# Editing a minibinder against a probable nicotinate-nucleotide adenylyltransferase

The target is a probable nicotinate-nucleotide adenylyltransferase from Chloroflexota.

Target sequence: MNASSARRSNLVSSLKIGILGGTFDPIHEGHLAIAESARVCLNLYKVIFIPAGRPWLKSDRRVTSPDHRLAMVELATRDNPHFEVSDIEIERPGPTYTVDTLSELRQSMAEGSELYLILGMDSIRELVHWHRPDLIFEMCVVVAVSRPGVANVSIPELERKFPSSTDRLKIIDGPMVDTSATEIRLHAGGNTPLCGLPDSVRDYIYEHALYTEQYVTP

Starting binder sequence: LMTPKEFIDSLSDDQFDVFYSIYENRGSGDAYAALEAFMKSLGVDDESRKFLMKELGSEKFRKAVLKRFLEQKGIKLSEKEIDKLLKKL

Predicted structure:
């Protein structure tokens, strides 16, 4: 894209805004690498990280509190001027649906701004079972990030199942990063230093004794 | 009714990987709907599926998932060590 094309996009409303949702329990280098890959490949103006809200199933008490997850995302993204954090899903009462998040973001954005929903390839196959996937494709471009060992979706097959997805799905090559929040949580409190996450996030986990049996009695 | 252990044990390694990618986001309504559709695609009857979805946060379900995750990673832990991990996960 040349400079004159970018200027015409500004007249129509030009900002390309990436959205990376997730539980982020904790955020790790895999999340950061996926966001940056999408940002550079698609020339996104910024990427907004959106930590998931509280579990809608009250009996599921093992997801780290939203305040801790938000703090860790803020720490992990602070050094990249193209990354932002939103608490929009954390502040929402009740179940969190991507369609509602996209709708709220569209209402707060400059007219004609383009939303890019960034998903891992394994999540894109399940998108058809999300709430109102037709509306998701209407409100944004869906970006499927490939990764080793996961076959890419067939765009023609998806377009046949969901005509609203026509020209609304992009596949990009993902980073060669194989980090897992579960493995980080599993190793927390052990003798080996936590790997695969920014130093600031690791220090936060240690400071608050996250992912350990340790608790503070009042 | 199908128990959480029976459900998790019935999955192939590839099916568990798909399940796990959705399960890690089970706090969202989208992930909940995807888990229900996944169970349906595997032939889990309606009554068992309703029960399993209600049990997603239970200790029994989380333990079944953790044990299967550890097995696939080649990590061998005692039942006592697994129970200890469940308290922090």
């Amino acid at each position: 894209m040349n400079a004159s094309s970018a200027r015409r996009s500004n007249l129509v409303s030009s900002l390309k805004i990436g959205i990376l949702g997730g539980t982020f329990d904790p955020i790790h280098e895999g999340h950061l690498a996926i966001a940056e890959s999408a940002r550079v490949c698609l020339n996104l103006y910024k990427v907004i990280f959106i930590p998931a809200g509280r579990p809608w199933l009250k009996s599921d008490r093992r997801v780290t509190s939203p305040d801790h997850r938000l703090a860790m995302v803020e720490l992990a993204t602070r050094d990249n001027p193209h990354f932002e954090v939103s608490d929009i899903e954390i502040e929402r009462p009740g179940p969190t649906y991507t369609v509602d998040t996209l709708s709220e973001l569209r209402q707060s954005m400059a007219e004609g701004s383009e939303l890019y929903l960034i998903l891992g390839m394994d999540s894109i196959r399940e998108l058809v079972h999300w709430h109102r996937p037709d509306l998701i494709f209407e409100m944004c471009v869906v970006v499927a990030v490939s990764r080793p060992g996961v076959a890419n979706v067939s765009i023609p097959e998806l377009e046949r199942k969901f005509p609203s997805s026509t020209d609304r799905l992009k596949i990009i090559d993902g980073p060669m990063v194989d980090t897992s929040a579960t493995e980080i949580r599993l190793h927390a409190g052990g003798n080996t230093p936590l790997c695969g996450l920014p130093d600031s996030v690791r220090d936060y986990i240690y400071e608050h004794a996250l992912y350990t049996e340790q608790y503070v009695t009042p | 009714l199908m128990t959480p252990k029976e459900f998790i044990d019935s999955l192939s390694d590839d099916q568990f990987d798909v399940f796990y990618s959705i399960y890690e986001n089970r706090g969202s309504g989208d992930a909940y709907a995807a888990l229900e559709a996944f169970m349906k695609s595997l032939g889990v009857d309606d009554e068992s599926r309703k029960f399993l979805m209600k049990e997603l946060g239970s200790e029994k379900f989380r333990k079944a998932v953790l044990k299967r995750f550890l097995e696939q990673k080649g990590i061998k832990l005692s039942e006592k060590e697994i129970d200890k991990l469940l308290k922090k996960l």

All structures and binding outcomes here are computed predictions, not measurements.

## Leu70 to Glu and Lys84 to Leu

Binder Leu70 grazes target Leu186, and binder Lys84 rests against target Glu213. The bottom line for this mutant is poorer predicted binding, so the starting design remains the parent sequence.

Neither new residue holds a contact, the pose shifts, and binder Tyr20 and Phe69 lose target Thr182. A charge at the formerly hydrophobic position 70 may unsettle the binder.

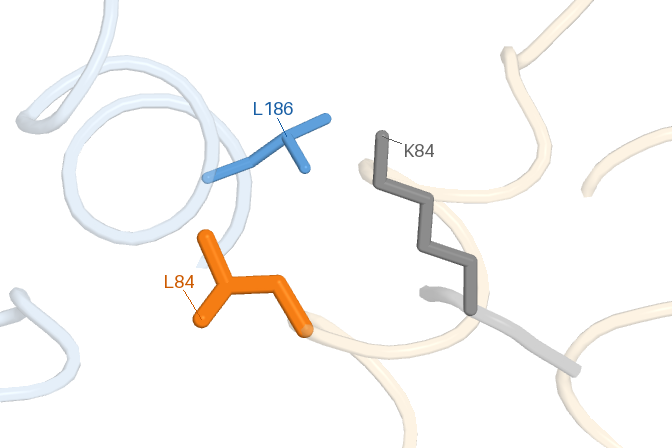
Lys84 to Leu with target Leu186, the old binder overlaid on the new pose (old side chain gray, new orange, target blue). Here and below, any dashes link polar atoms that lie close in one sampled model; the text follows the consensus of the predictions, so the two can differ.

## Ala37 to Gly and Lys88 to Arg

Binder Ala37 leans on target His129. Binder Lys88 hydrogen-bonds to the target's Ala188 backbone and lies against its Tyr211 and Thr212. With these edits, the binder is predicted to rank above the parent sequence, and both carry forward.

Arg88 bonds to the backbones of target Arg185, Leu186 and Tyr211, while Gly37 only skims His129. Arginine's branched donor group plausibly suits these carbonyls, though neither edit is tested alone.

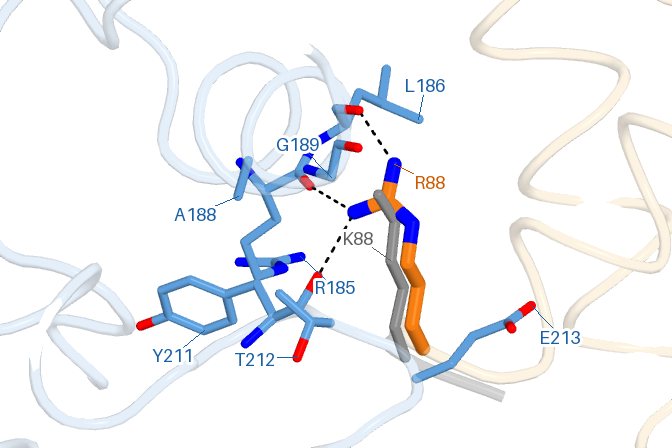
Lys88 to Arg with target Arg185, Leu186, Ala188 and Tyr211.

## Tyr20 to Trp and Gly29 to Tyr

Binder Tyr20 hydrogen-bonds to target Thr182, and binder Gly29 pairs backbone to backbone with target Thr96. In the modelled complex, this mutant binds less favorably than the parent sequence.

Trp20 still touches Thr182, and Tyr29 meets target Trp56, Pro95 and Tyr97, but both hydrogen bonds disappear. Added aromatic surface apparently fails to compensate.

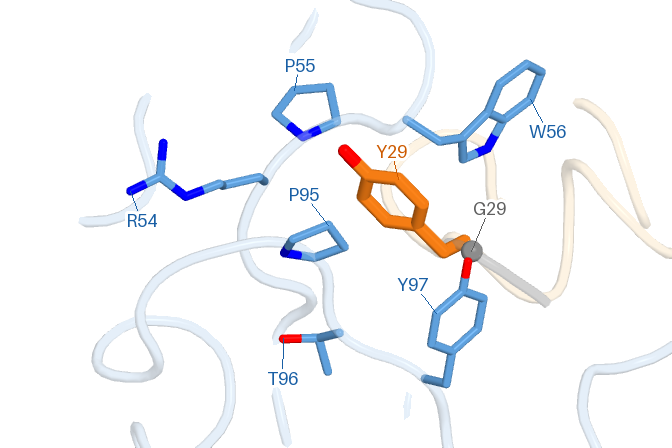
Gly29 to Tyr with target Trp56, Pro95, Thr96 and Tyr97.

## Leu35 to Glu and Leu85 to Ala

Binder Leu35 has no lasting target contact, while Leu85 sits against target Leu186. Introducing these edits is expected to raise binding, and both join the parent sequence.

Glu35 forms a salt bridge with target Arg61, which binder Tyr23 now also engages. That gain may outweigh Ala85's fainter contact with Leu186.

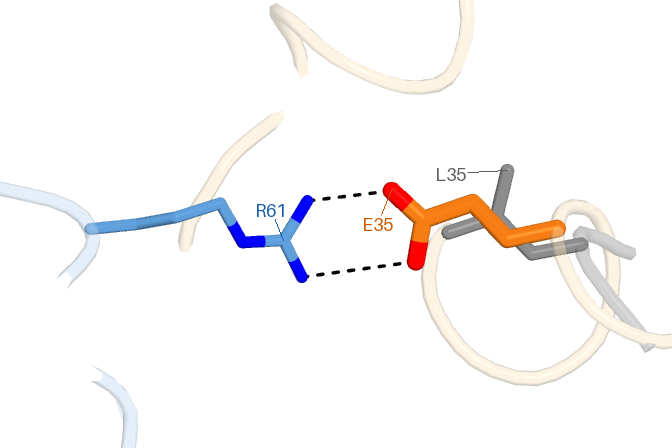
Leu35 to Glu with target Arg61.

## Gly37 to Gln and Arg88 to Phe

Binder Gly37 skims target His129, and binder Arg88 bonds to the target backbone at Arg185, Leu186 and Tyr211. Modelling suggests that this mutant loses affinity.

Gln37 settles against His129, and Phe88 still covers target Tyr211 through Glu213. The phenyl ring cannot supply arginine's hydrogen bonds, a likely cost.

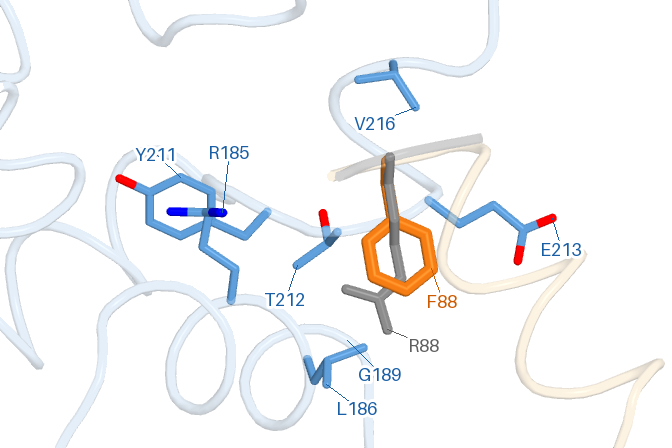
Arg88 to Phe with target Arg185, Leu186 and Tyr211 through Glu213.

## Arg62 to Asp and Ile75 to Glu

Binder Arg62 brushes target Asp60, and binder Ile75 rests on target Glu183. The predicted verdict is an impaired binder.

Neither replacement keeps a steady contact. Each puts an acid near a target acid, so repulsion is a reasonable explanation.

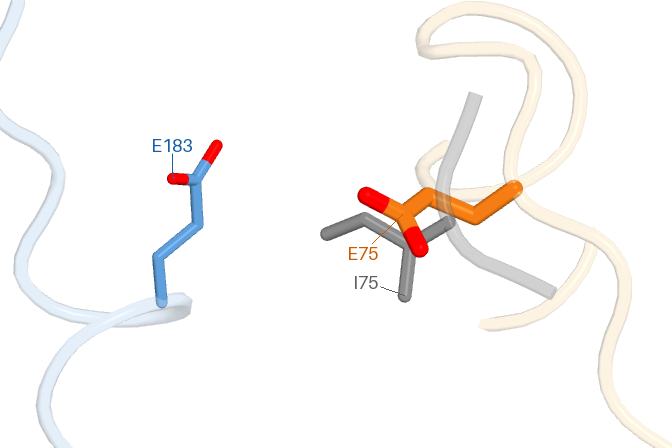
Ile75 to Glu with target Glu183.

## Ile22 to Met and Ala34 to Leu

Binder Ile22 contacts target Glu126, while binder Ala34 lightly touches target Glu126, His129 and Trp130. The bottom line is far poorer predicted binding.

Met22 retains Glu126, and Leu34 presses against His129 and Trp130. These contacts do not explain so large a drop, although longer side chains may crowd this patch.

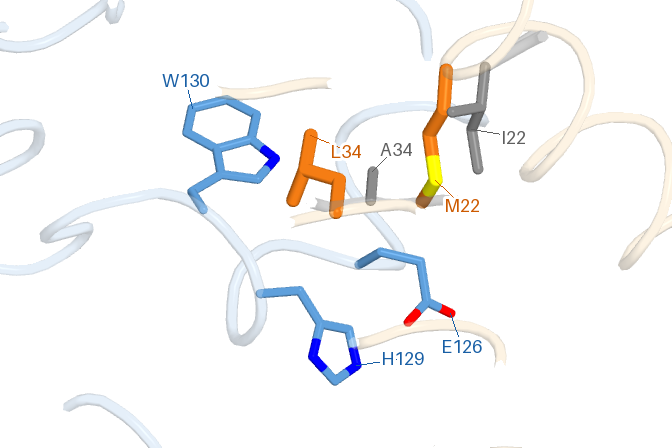
Ala34 to Leu and Ile22 to Met with target Glu126, His129 and Trp130.

## Arg26 to Gly and Gly57 to Lys

Binder Arg26 forms a salt bridge with target Asp25 and also engages target Thr23 and Arg61 through Val63. Binder Gly57 grazes target Asp60 and Arg61. With these edits, the binder is predicted to rank below the parent sequence.

Gly26 makes only a backbone hydrogen bond to target Trp56, and Lys57 meets target Leu57. Losing Arg26's network, along with binder Glu35's salt bridge, probably outweighs these gains.

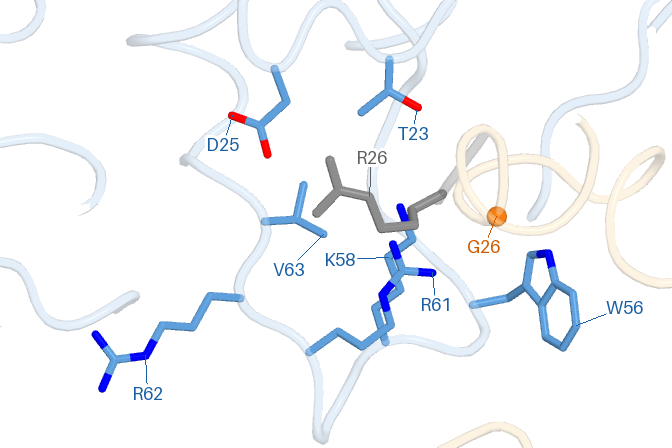
Arg26 to Gly with target Thr23, Asp25, Trp56 and Arg61.

## Arg26 to Thr and Phe69 to Lys

Binder Arg26 spans target Asp25 and Arg61 through Val63, while binder Phe69 covers target Thr182 and Glu183. In the modelled complex, this mutant binds less favorably than the parent sequence.

Thr26 keeps target Thr23 and Arg61 but lacks the salt bridge, and Lys69 finds no stable partner. Either loss could be responsible.

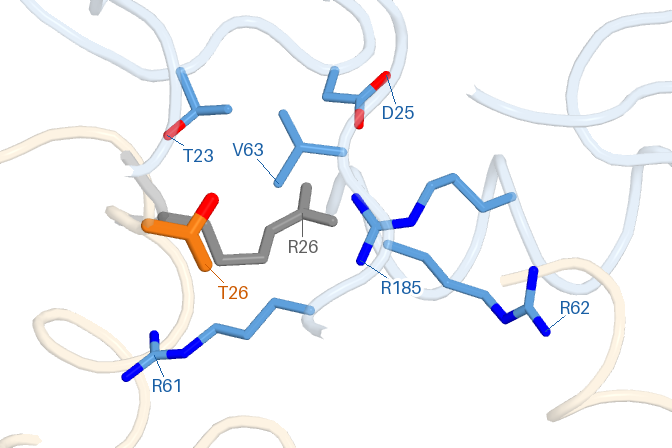
Arg26 to Thr with target Thr23, Asp25 and Arg61.

## Val18 to His and Phe38 to Asn

Binder Val18 lies against target Glu126, and binder Phe38 brushes target Glu126 and His129. Introducing these edits is expected to lower binding.

His18 hydrogen-bonds to Glu126 and reaches target Asp122 and Arg125, while Asn38 stays marginal. The cost may lie elsewhere, since binder Tyr23 loses target Arg61.

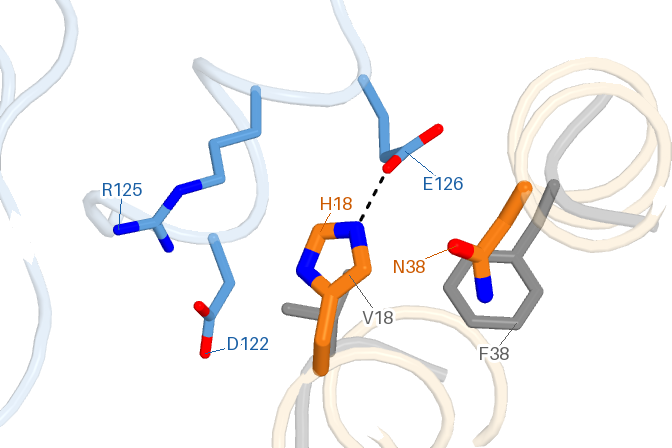
Val18 to His and Phe38 to Asn with target Asp122, Arg125 and Glu126.

## Tyr23 to Ile and Leu89 to Tyr

Binder Tyr23 holds target Arg61 through packing and a backbone hydrogen bond, and binder Leu89 touches target Arg185 and Leu186. Modelling suggests that affinity falls.

Ile23 disengages, Tyr89 keeps only Arg185, and binder Glu35 loses its salt bridge. The Tyr23 ring may help position Arg61 for that pairing.

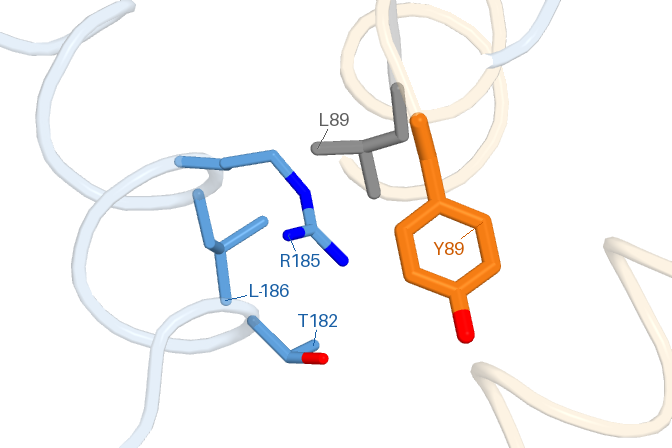
Leu89 to Tyr with target Thr182, Arg185 and Leu186.

## Asp17 to Trp and Asp30 to Tyr

Binder Asp17 skims target Asp122 and Arg147. Binder Asp30 nestles against target Tyr97 and Trp130, hydrogen-bonding to the target's Thr98 side chain and its Thr98 and His131 backbones. The predicted verdict is a severely impaired binder.

Trp17 holds no contact. Tyr30 touches target Gly21 and Thr98 and makes a backbone hydrogen bond to Trp130, but its ring probably cannot replace a compact carboxylate's network.

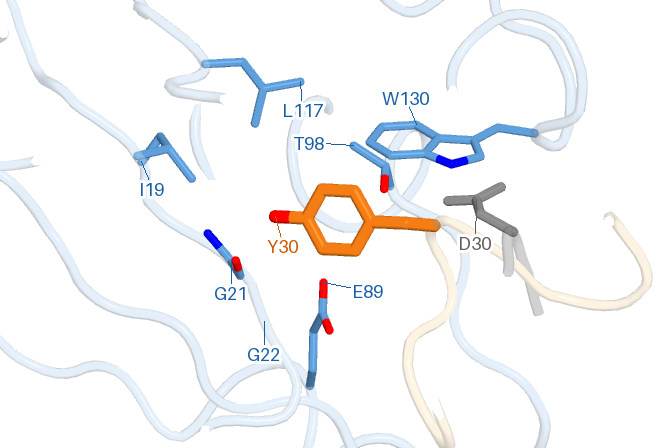
Asp30 to Tyr with target Gly21, Thr98 and Trp130.

## Asp30 to Lys and Leu89 to Glu

Binder Asp30 bonds to target Thr98 and His131, and binder Leu89 rests on target Arg185 and Leu186. The bottom line is much poorer predicted binding.

The binder adopts another pose, with Lys30 grazing target Glu213 and Glu89 against target Lys58 and Trp130. Reversing the charge at a site of hydrogen-bond donors may remove an anchor.

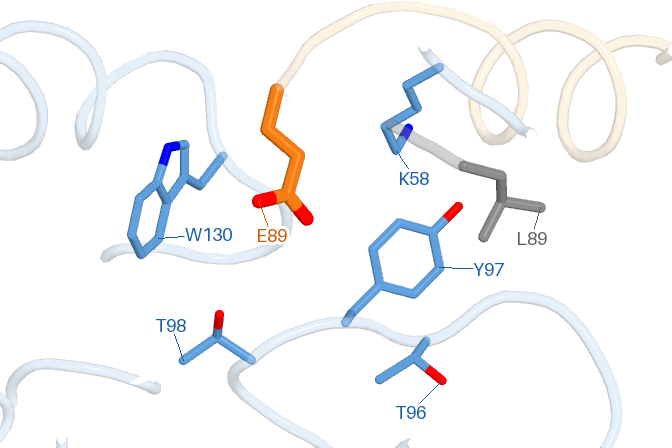
Leu89 to Glu with target Lys58 and Trp130, the old binder overlaid on the new pose.

## Glu24 to Lys and Arg62 to Glu

Binder Glu24 hydrogen-bonds to target Thr182 and forms a salt bridge with target Arg185, while binder Arg62 brushes target Asp60. With these edits, the binder is predicted to rank below the parent sequence.

Lys24 loses both partners and merely grazes target Thr23. Glu62 reaches target Arg61, apparently too little to offset the broken charge pair.

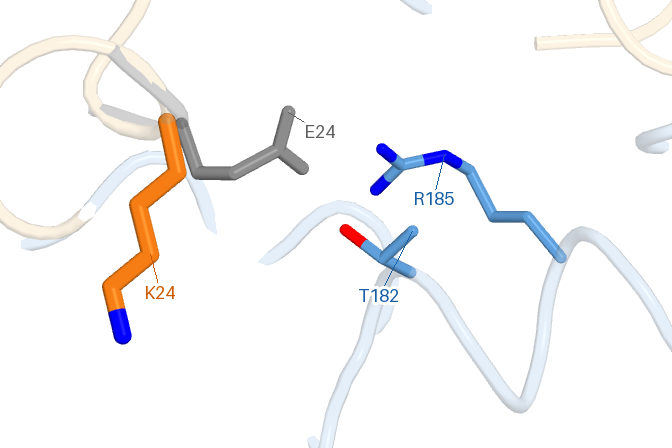
Glu24 to Lys with target Thr182 and Arg185.

## Ile22 to Ala and Ser41 to Glu

Binder Ile22 leans on target Glu126, and binder Ser41 has no regular target partner. In the modelled complex, this mutant binds more favorably than the parent sequence and replaces it.

Ala22 adds a backbone hydrogen bond to Glu126, Glu41 bonds to target His129, and binder Ser21 bonds to target Ser123 and Glu126. Alanine may let its helix approach more closely, though either edit could drive the gain.

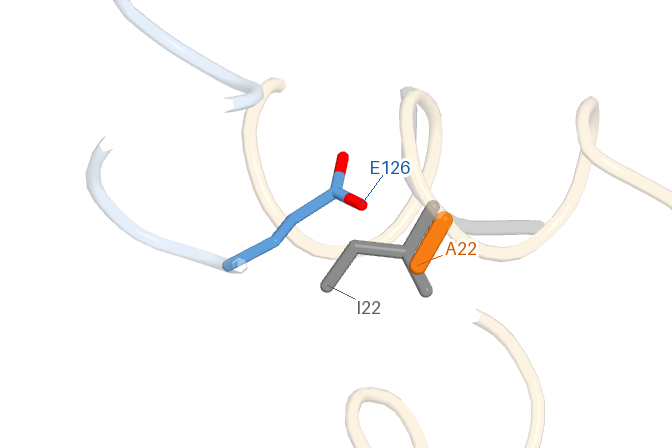
Ile22 to Ala with target Glu126.

## Tyr20 to Asn and Lys84 to Glu

Binder Tyr20 hydrogen-bonds to target Thr182, and binder Lys84 now only skims target Glu213. Introducing these edits is expected to leave binding about the same, and the parent sequence stays.

Neither Asn20 nor Glu84 holds a target contact, suggesting that the old contacts contribute little in this background.

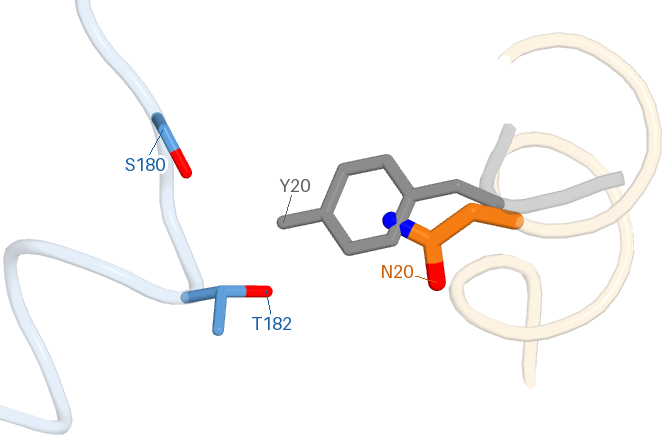
Tyr20 to Asn with target Ser180 and Thr182.

## Arg26 to Asp and Asp30 to His

Binder Arg26 pairs with target Asp25, and binder Asp30 bonds to target Thr98 and His131. Modelling suggests that this mutant loses a great deal of affinity.

Asp26 touches only target Lys58, and His30 only target Trp130. Dismantling both polar networks probably explains the size of the drop.

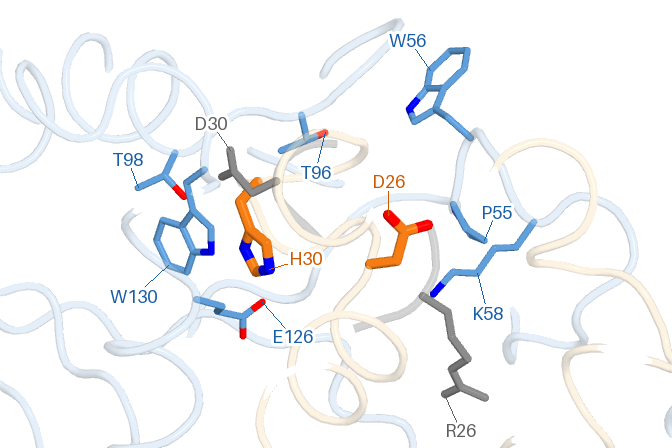
Arg26 to Asp and Asp30 to His with target Lys58, Thr98 and Trp130.

## What this target wants from a binder

The best design combines Ile22 to Ala, Leu35 to Glu, Ala37 to Gly, Ser41 to Glu, Leu85 to Ala and Lys88 to Arg. Its predicted binding is far better than the starting design's, and its interface is modelled confidently.

Final binder sequence: LMTPKEFIDSLSDDQFDVFYSAYENRGSGDAYAAEEGFMKELGVDDESRKFLMKELGSEKFRKAVLKRFLEQKGIKLSEKEIDKALKRL

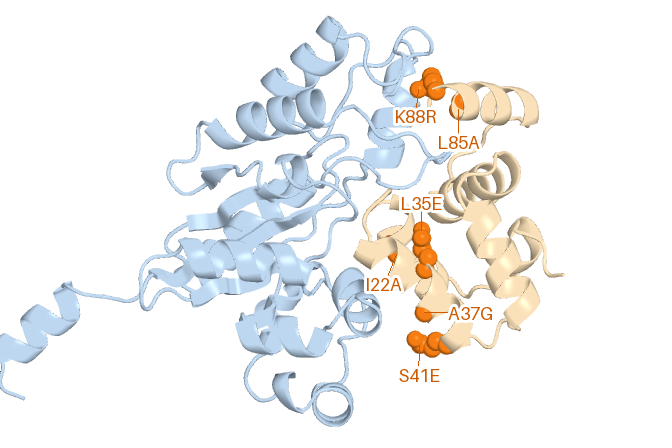
The final complex, with the target pale blue, the binder pale orange and side chains that differ from the start as orange spheres.

Because the edits come in pairs, preferences at single positions are inferences. The predictions most strongly favor keeping binder Asp30, a small acid that accepts hydrogen bonds from target Thr98 and His131. They also favor complementary charges: binder Arg26 with target Asp25, binder Glu24 with target Arg185, and binder Glu35 with target Arg61, supported by binder Tyr23.

Elsewhere on the binder, they favor arginine at 88 to bond with the target backbone, and hydrophobic side chains at 69, 75 and 89 along the target helix spanning Thr182 to Leu186. Facing target Glu126 and His129, they favor small residues at 22 and 34 and glutamate at 41. Positions 20 and 84 appear less important.

The predictions disfavor bulk at binder positions 29 and 34, acids at 62 and 75, and trading established hydrogen bonds or salt bridges for extra contact surface.